The target is the type III-A CRISPR-associated protein Csm2 from Marinitoga, or possibly one domain of it.

Target sequence: MSIDNVVNRIKNLKTFEDYDTEQMIKDAEIIAETAHKNGAKTNQIRKIHTHITKIYSAVSSRNLEDNIIPQDIKDEILFIKPLIAYNTVRNSNLSDLKRVLDPSIDKIKSIKSFEKFKKFYDSIVAYFKFYEENNKVNYKGGKR

Starting nanobody binder, numbered sequentially along the chain: EVQLVESGGGLVQAGGSLRLSCVASGITLGNSLTAWYRQPPGNERDWVATIKDGLAAYADSVKGRFTVSRDNAKNTLYLQMNSLEPEDTATYYCWDMKGKIWGQGTLVTVSS

A model of the two together, with the target as the first chain:
Amino acid sequence: MSIDNVVNRIKNLKTFEDYDTEQMIKDAEIIAETAHKNGAKTNQIRKIHTHITKIYSAVSSRNLEDNIIPQDIKDEILFIKPLIAYNTVRNSNLSDLKRVLDPSIDKIKSIKSFEKFKKFYDSIVAYFKFYEENNKVNYKGGKR
Amino acid sequence: EVQLVESGGGLVQAGGSLRLSCVASGITLGNSLTAWYRQPPGNERDWVATIKDGLAAYADSVKGRFTVSRDNAKNTLYLQMNSLEPEDTATYYCWDMKGKIWGQGTLVTVSS
């Protein structure tokens, strides 16, 4: 299981809404595990999450019924790419996360696709926190 | 009033170069995350390059050909575009994270 497979799966989506939920959750775990192994820090992942969560709150507060993203929300979604890029320029620890998120943003076409993207990133954060808390036992149960 | 004004666009032959400028007024770019985006005809606006604190990042499609820079004394963001290709044809916009505003854009047309 590799980040390449996850990236290719996302690139083949028509919209992010079409991402199979079971596969999306499995992919989120692969991404979080890879980021943890590469030495990513919690604060780096949470900076991106904070921005995504602010967008989600803005969407939720409006009770949008037509699945169309308002222009000001589209602008906030567009800002995710430079935010990710800046956070990876100092260190390659987030490079695999960026490889996944850039094509994901291209697949956000509607409110429903954004909401699915939010769930995807939430899952990455949850799994990252799990690996961070359990890093000593991730692949080995102690001694061989 | 906060404004970003792009300039420097025009018609250029493939292989050519252009330098775009974005002058900010009513806001200090300073250490803000600032970026260039482009919107090709008939397509959505997409990220090109960003700069903060002297560190720059680029979209894969422009890496090695484009250079973003900022002159804080002039409150101006620049984009040096070299080895231009017809697919670089777009309206180019600057953006500032602090002000969360767009400029009006400058059109770049690259002919083959």

All structures and outcomes here come from computation, so they are plausible predictions that no measurement has confirmed.

## Round 1: L33F

In the binder's CDR1, L33 rests against the target's Y86. What does L33F do to the starting design?

The modelled interface improves, and this design becomes the reference. F33 only grazes the target's P82 and L83, while the binder's Y37 loses its contact with P82. An aromatic ring may suit this hydrophobic patch, though such light contacts do not explain the gain.

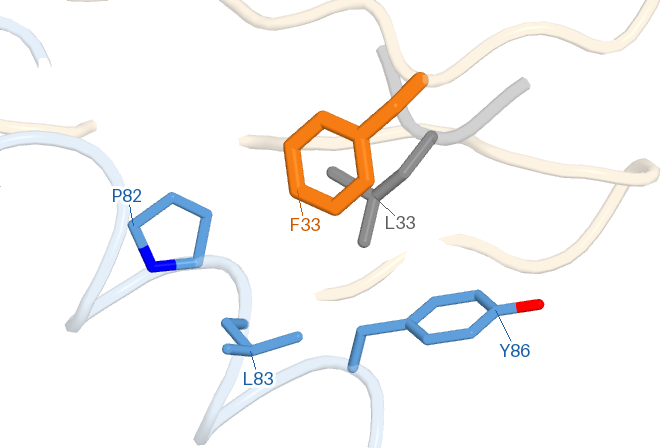
L33F near the target's P82, L83 and Y86, with the old side chain gray, the new one orange and target residues blue. These views use one predicted model apiece and draw its polar contacts as dashes; a bond that most other predictions lack is treated as absent in the text.

## Round 2: D53P

D53, in the binder's CDR2, brushes the target's Y86. How does D53P compare with the reference?

It is far inferior by the score, and the binder can no longer be placed reliably on the target. Proline restricts the backbone and lacks an amide hydrogen, so it may distort the loop.

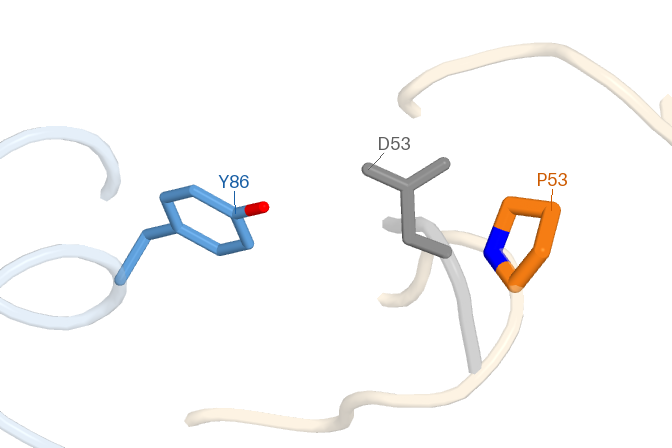
D53P beside the target's Y86.

## Round 3: A57G

The methyl group of A57 in CDR2 sits against the target's A85. What follows when A57G removes it?

Predicted binding is much weaker. G57 only skims the target's A85 and V89, and a new hydrogen bond from the binder's D53 to the target's Y86 does not compensate. Glycine probably leaves a gap and loosens the loop.

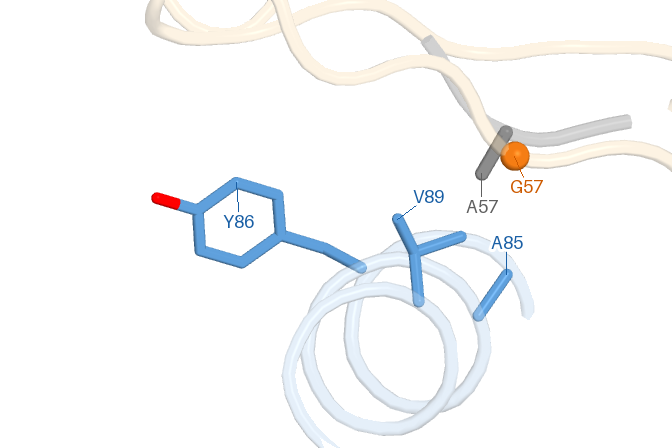
A57G with the target's A85, Y86 and V89.

## Round 4: F33V

The reference's F33 makes light contact with the target's P82 and L83. What is the effect of F33V?

The substitution is predicted to be strongly deleterious, and no dependable bound arrangement emerges. Valine is hydrophobic but shorter than either leucine or phenylalanine, which suggests that this position needs reach.

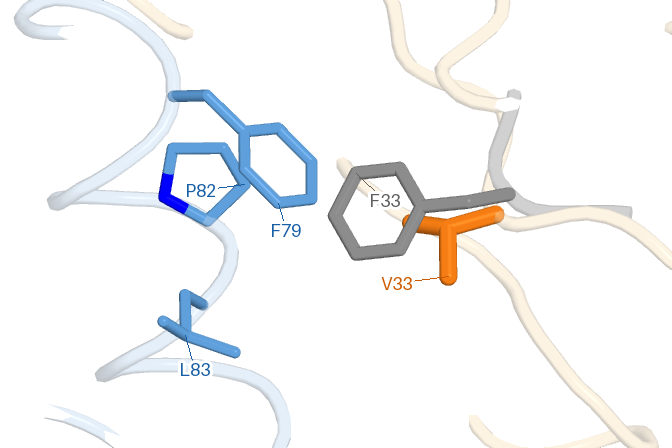
F33V with the target's F79, P82 and L83.

## Round 5: A56E

A56 in CDR2 has only marginal contact with the target's V89. How does A56E, which adds a negative charge, fare?

It is predicted to be neutral, so the reference stays. E56 meets V89 just as lightly. Its carboxylate probably points into solvent, where it would neither help nor hinder.

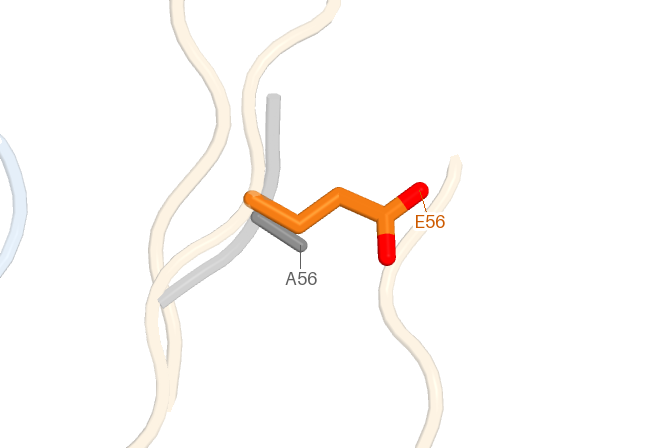
A56E, with no target residue near enough to be drawn.

## Round 6: L55W

L55 in CDR2 nestles against the target's Y86, V89 and R90. What happens with L55W?

This substitution is predicted to weaken binding. W55 still lies against Y86 and R90 but loses V89. A broad, flat indole may fit among these three side chains less well than a compact, branched leucine.

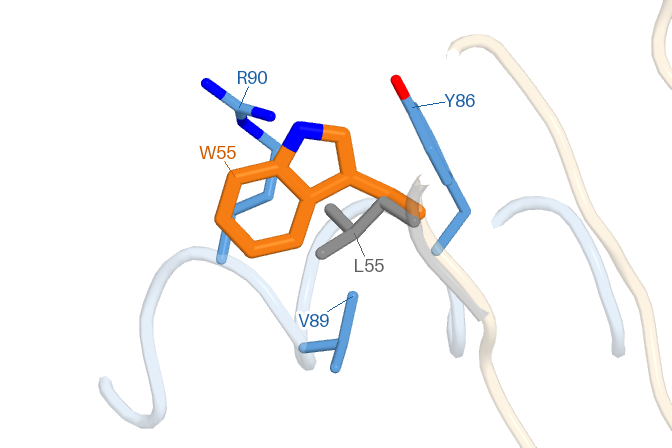
L55W among the target's Y86, V89 and R90.

## Round 7: K52G

K52 in CDR2 lies along the target's Y86. Where does K52G leave the design?

The modelled interface deteriorates sharply. G52 keeps only a trace of the contact with Y86. Lysine's hydrocarbon stem can cover an aromatic ring, and its positive tip can interact with the ring face, so the loss of either could contribute.

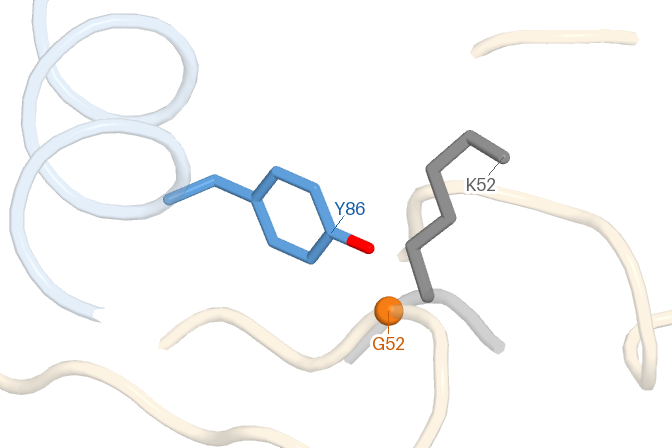
K52G next to the target's Y86.

## Round 8: A57I

The binder's A57 touches the target's A85. How does the larger hydrophobic side chain of A57I perform?

The design is inferior by the score. I57 reaches the target's A85, Y86 and V89, and the binder's D53 gains a hydrogen bond to Y86. However, the binder's T50 loses the target's P82, and its L55 loses the target's R90. The extra bulk seems to shift CDR2, buying new contacts at the expense of existing ones.

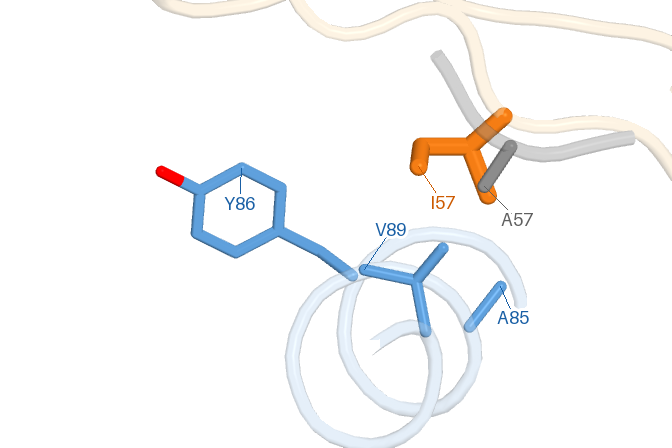
A57I with the target's A85, Y86 and V89.

## Round 9: K100L

K100 in CDR3 forms a salt bridge with the target's E76 in the starting design, though the two scarcely meet in the reference. What comes of K100L?

Predicted binding is far weaker, and the model cannot settle on a position for the binder. Leucine offers nothing to a carboxylate, so the attraction between opposite charges may matter even when direct contact is faint.

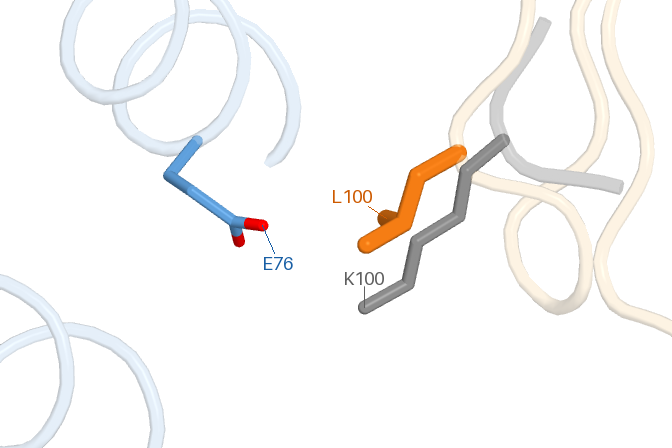
K100L near the target's E76.

## Round 10: A56I

The binder's A56 just grazes the target's V89. What does A56I bring?

It is predicted to be deleterious. I56 makes no more contact with V89 than alanine does, so the contacts leave the decline unexplained. Since glutamate is tolerated here, size alone is an unlikely cause. Exposed hydrophobic surface or branching next to the backbone may be responsible.

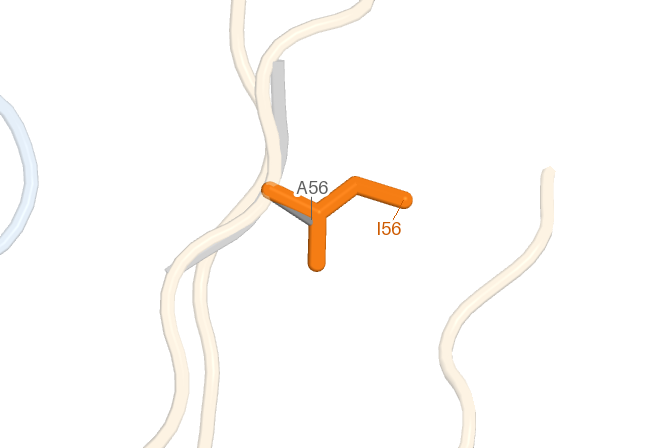
A56I, with no target residue within drawing range.

## Round 11: A57R

The binder's A57 faces the target's A85 at close quarters. What is the result of A57R, which brings a long, charged side chain?

It is predicted to weaken binding greatly, and the placement of the binder becomes uncertain. Arginine probably cannot fit against this small nonpolar spot. With glycine and isoleucine also inferior, the space appears to be about the size of a methyl group.

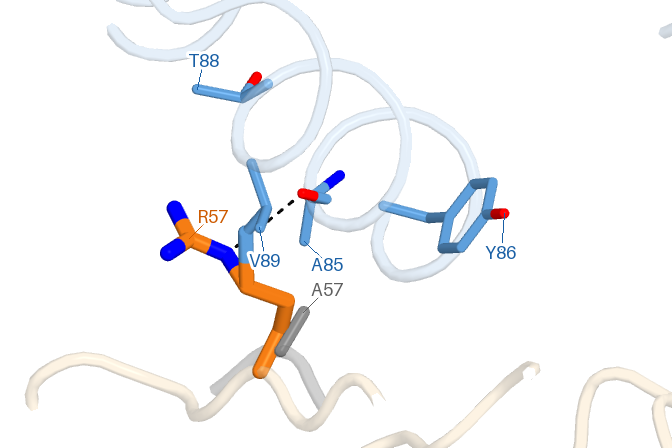
A57R with the target's A85, Y86, T88 and V89.

## Round 12: T50M

T50 in CDR2 leans on the target's P82. How does T50M measure up?

Predicted binding is essentially unchanged, and the reference is kept. M50 retains P82 and extends to the target's Y86. Flexible methionine seems to fit, but its added contact may be offset by the cost of holding a longer side chain still.

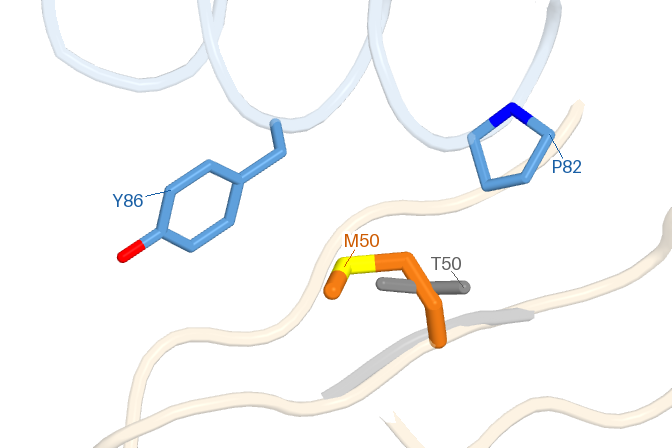
T50M with the target's P82 and Y86.

## Round 13: D53I

The binder's D53 has a glancing contact with the target's Y86. What does D53I do?

The modelled interface deteriorates, though less than with proline. I53 makes no lasting contact with the target. Both results suggest that aspartate helps shape the CDR2 turn or provides useful polarity beside Y86.

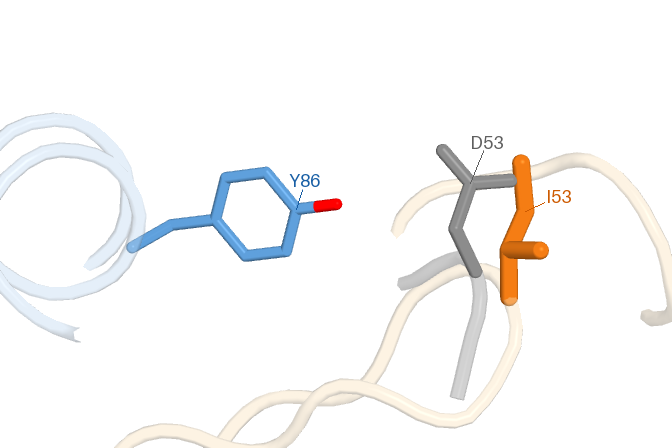
D53I beside the target's Y86.

## Round 14: F33T

The binder's F33 lightly touches the target's P82 and L83. How does the more polar F33T compare?

It is far inferior by the score. T33 has no consistent contact with the target. Threonine is about as short as valine and likewise branches close to the backbone, so it probably falls short of the hydrophobic patch.

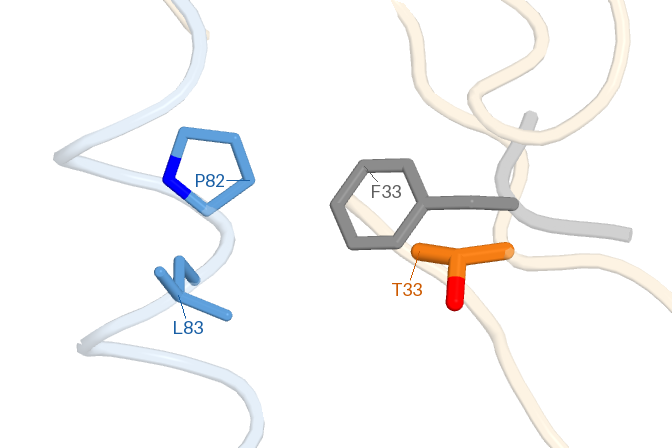
F33T with the target's P82 and L83.

## Round 15: W95Y

W95 in CDR3 rests on the target's F79 in the starting design but only brushes it in the reference. What follows from W95Y?

The substitution is predicted to be beneficial, and this design, carrying L33F + W95Y, becomes the reference. Y95 itself has no persistent target contact, but the binder's K52 gains a backbone hydrogen bond to the target's Y86. The benefit is probably indirect, with the smaller ring letting nearby binder residues settle more closely against the target.

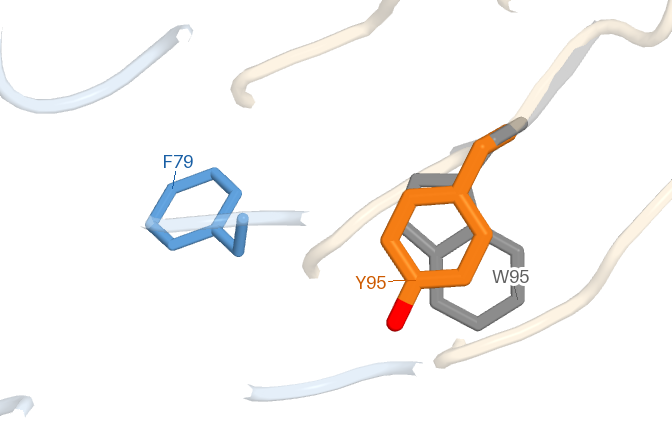
W95Y near the target's F79.

## Round 16: F33S

In the new reference, the binder's F33 sits firmly against the target's F79, L83 and Y86. What happens with F33S?

Predicted binding is much weaker, and the model finds no convincing way to seat the binder. A small, polar serine is unlikely to replace a ring that spans this hydrophobic patch, in keeping with the valine and threonine results.

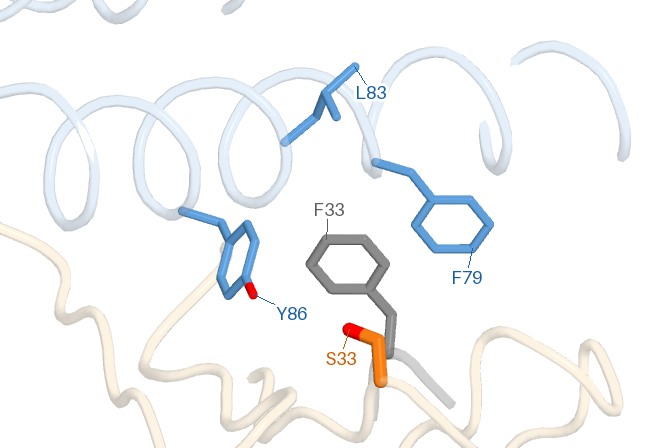
F33S with the target's F79, L83 and Y86.

## Round 17: K52E

The binder's K52 lies against the target's Y86 and also forms a backbone hydrogen bond with it. What is the effect of reversing the charge with K52E?

The change is predicted to be strongly deleterious. E52 still lies against Y86, but the hydrogen bond is gone. Taken with the glycine result, this suggests that contact alone is insufficient, and that lysine's length or positive charge helps position the loop.

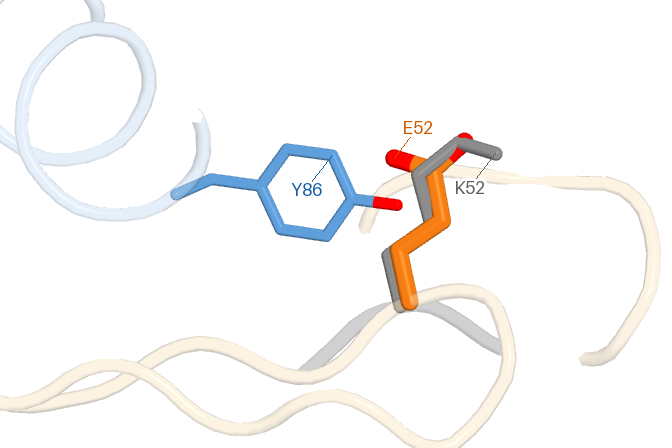
K52E next to the target's Y86.

## What the predictions favor

The best design overall is the one from round 15, L33F + W95Y. It is superior to the start by the score, and its interface is predicted with moderate confidence.

Final sequence: EVQLVESGGGLVQAGGSLRLSCVASGITLGNSFTAWYRQPPGNERDWVATIKDGLAAYADSVKGRFTVSRDNAKNTLYLQMNSLEPEDTATYYCYDMKGKIWGQGTLVTVSS

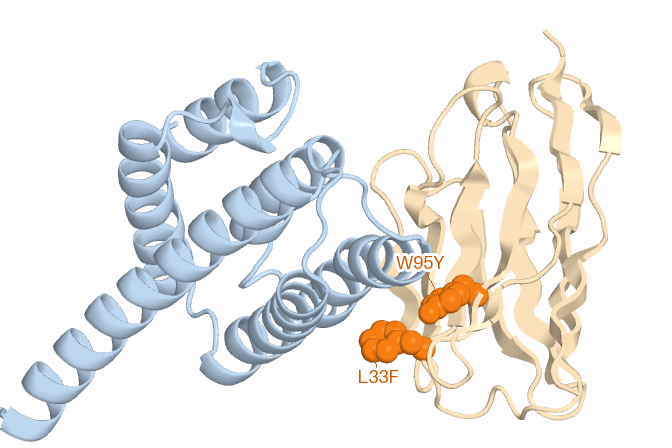
The whole final complex, with the target pale blue, the binder pale orange and the side chains that differ from the start as orange spheres.

The modelled site is mostly helical, with a hydrophobic center formed by the target's L78, F79, P82, L83, A85 and Y86, and charged residues around it. The predictions favor a large hydrophobic side chain at binder position 33, phenylalanine being the best tried, and tyrosine over tryptophan at 95. In CDR2 they favor lysine at 52 against the target's Y86, aspartate at 53, leucine at 55 among the target's Y86, V89 and R90, and alanine at 57 opposite the target's A85. In CDR3 they favor lysine at 100, which pairs with the target's E76 in the final design. Methionine at 50 and glutamate at 56 are tolerated without gain.

Other binder residues contribute contacts but are untested. Y37, R45 and W102 meet the target's L78, with Y37 hydrogen bonding to its backbone and W102 to the target's D75. W47 covers the target's K81, P82 and A85, and M97 touches the target's F79. The binder's D46 and D60 form salt bridges with the target's K81 and K98, respectively.

The predictions argue most strongly against short side chains at binder position 33, replacing the lysine at 52 or 100, proline at 53, and glycine or arginine at 57. They also disfavor tryptophan at 55 and isoleucine at 53, 56 or 57, so CDR2 appears to need a close fit more than added hydrophobic bulk.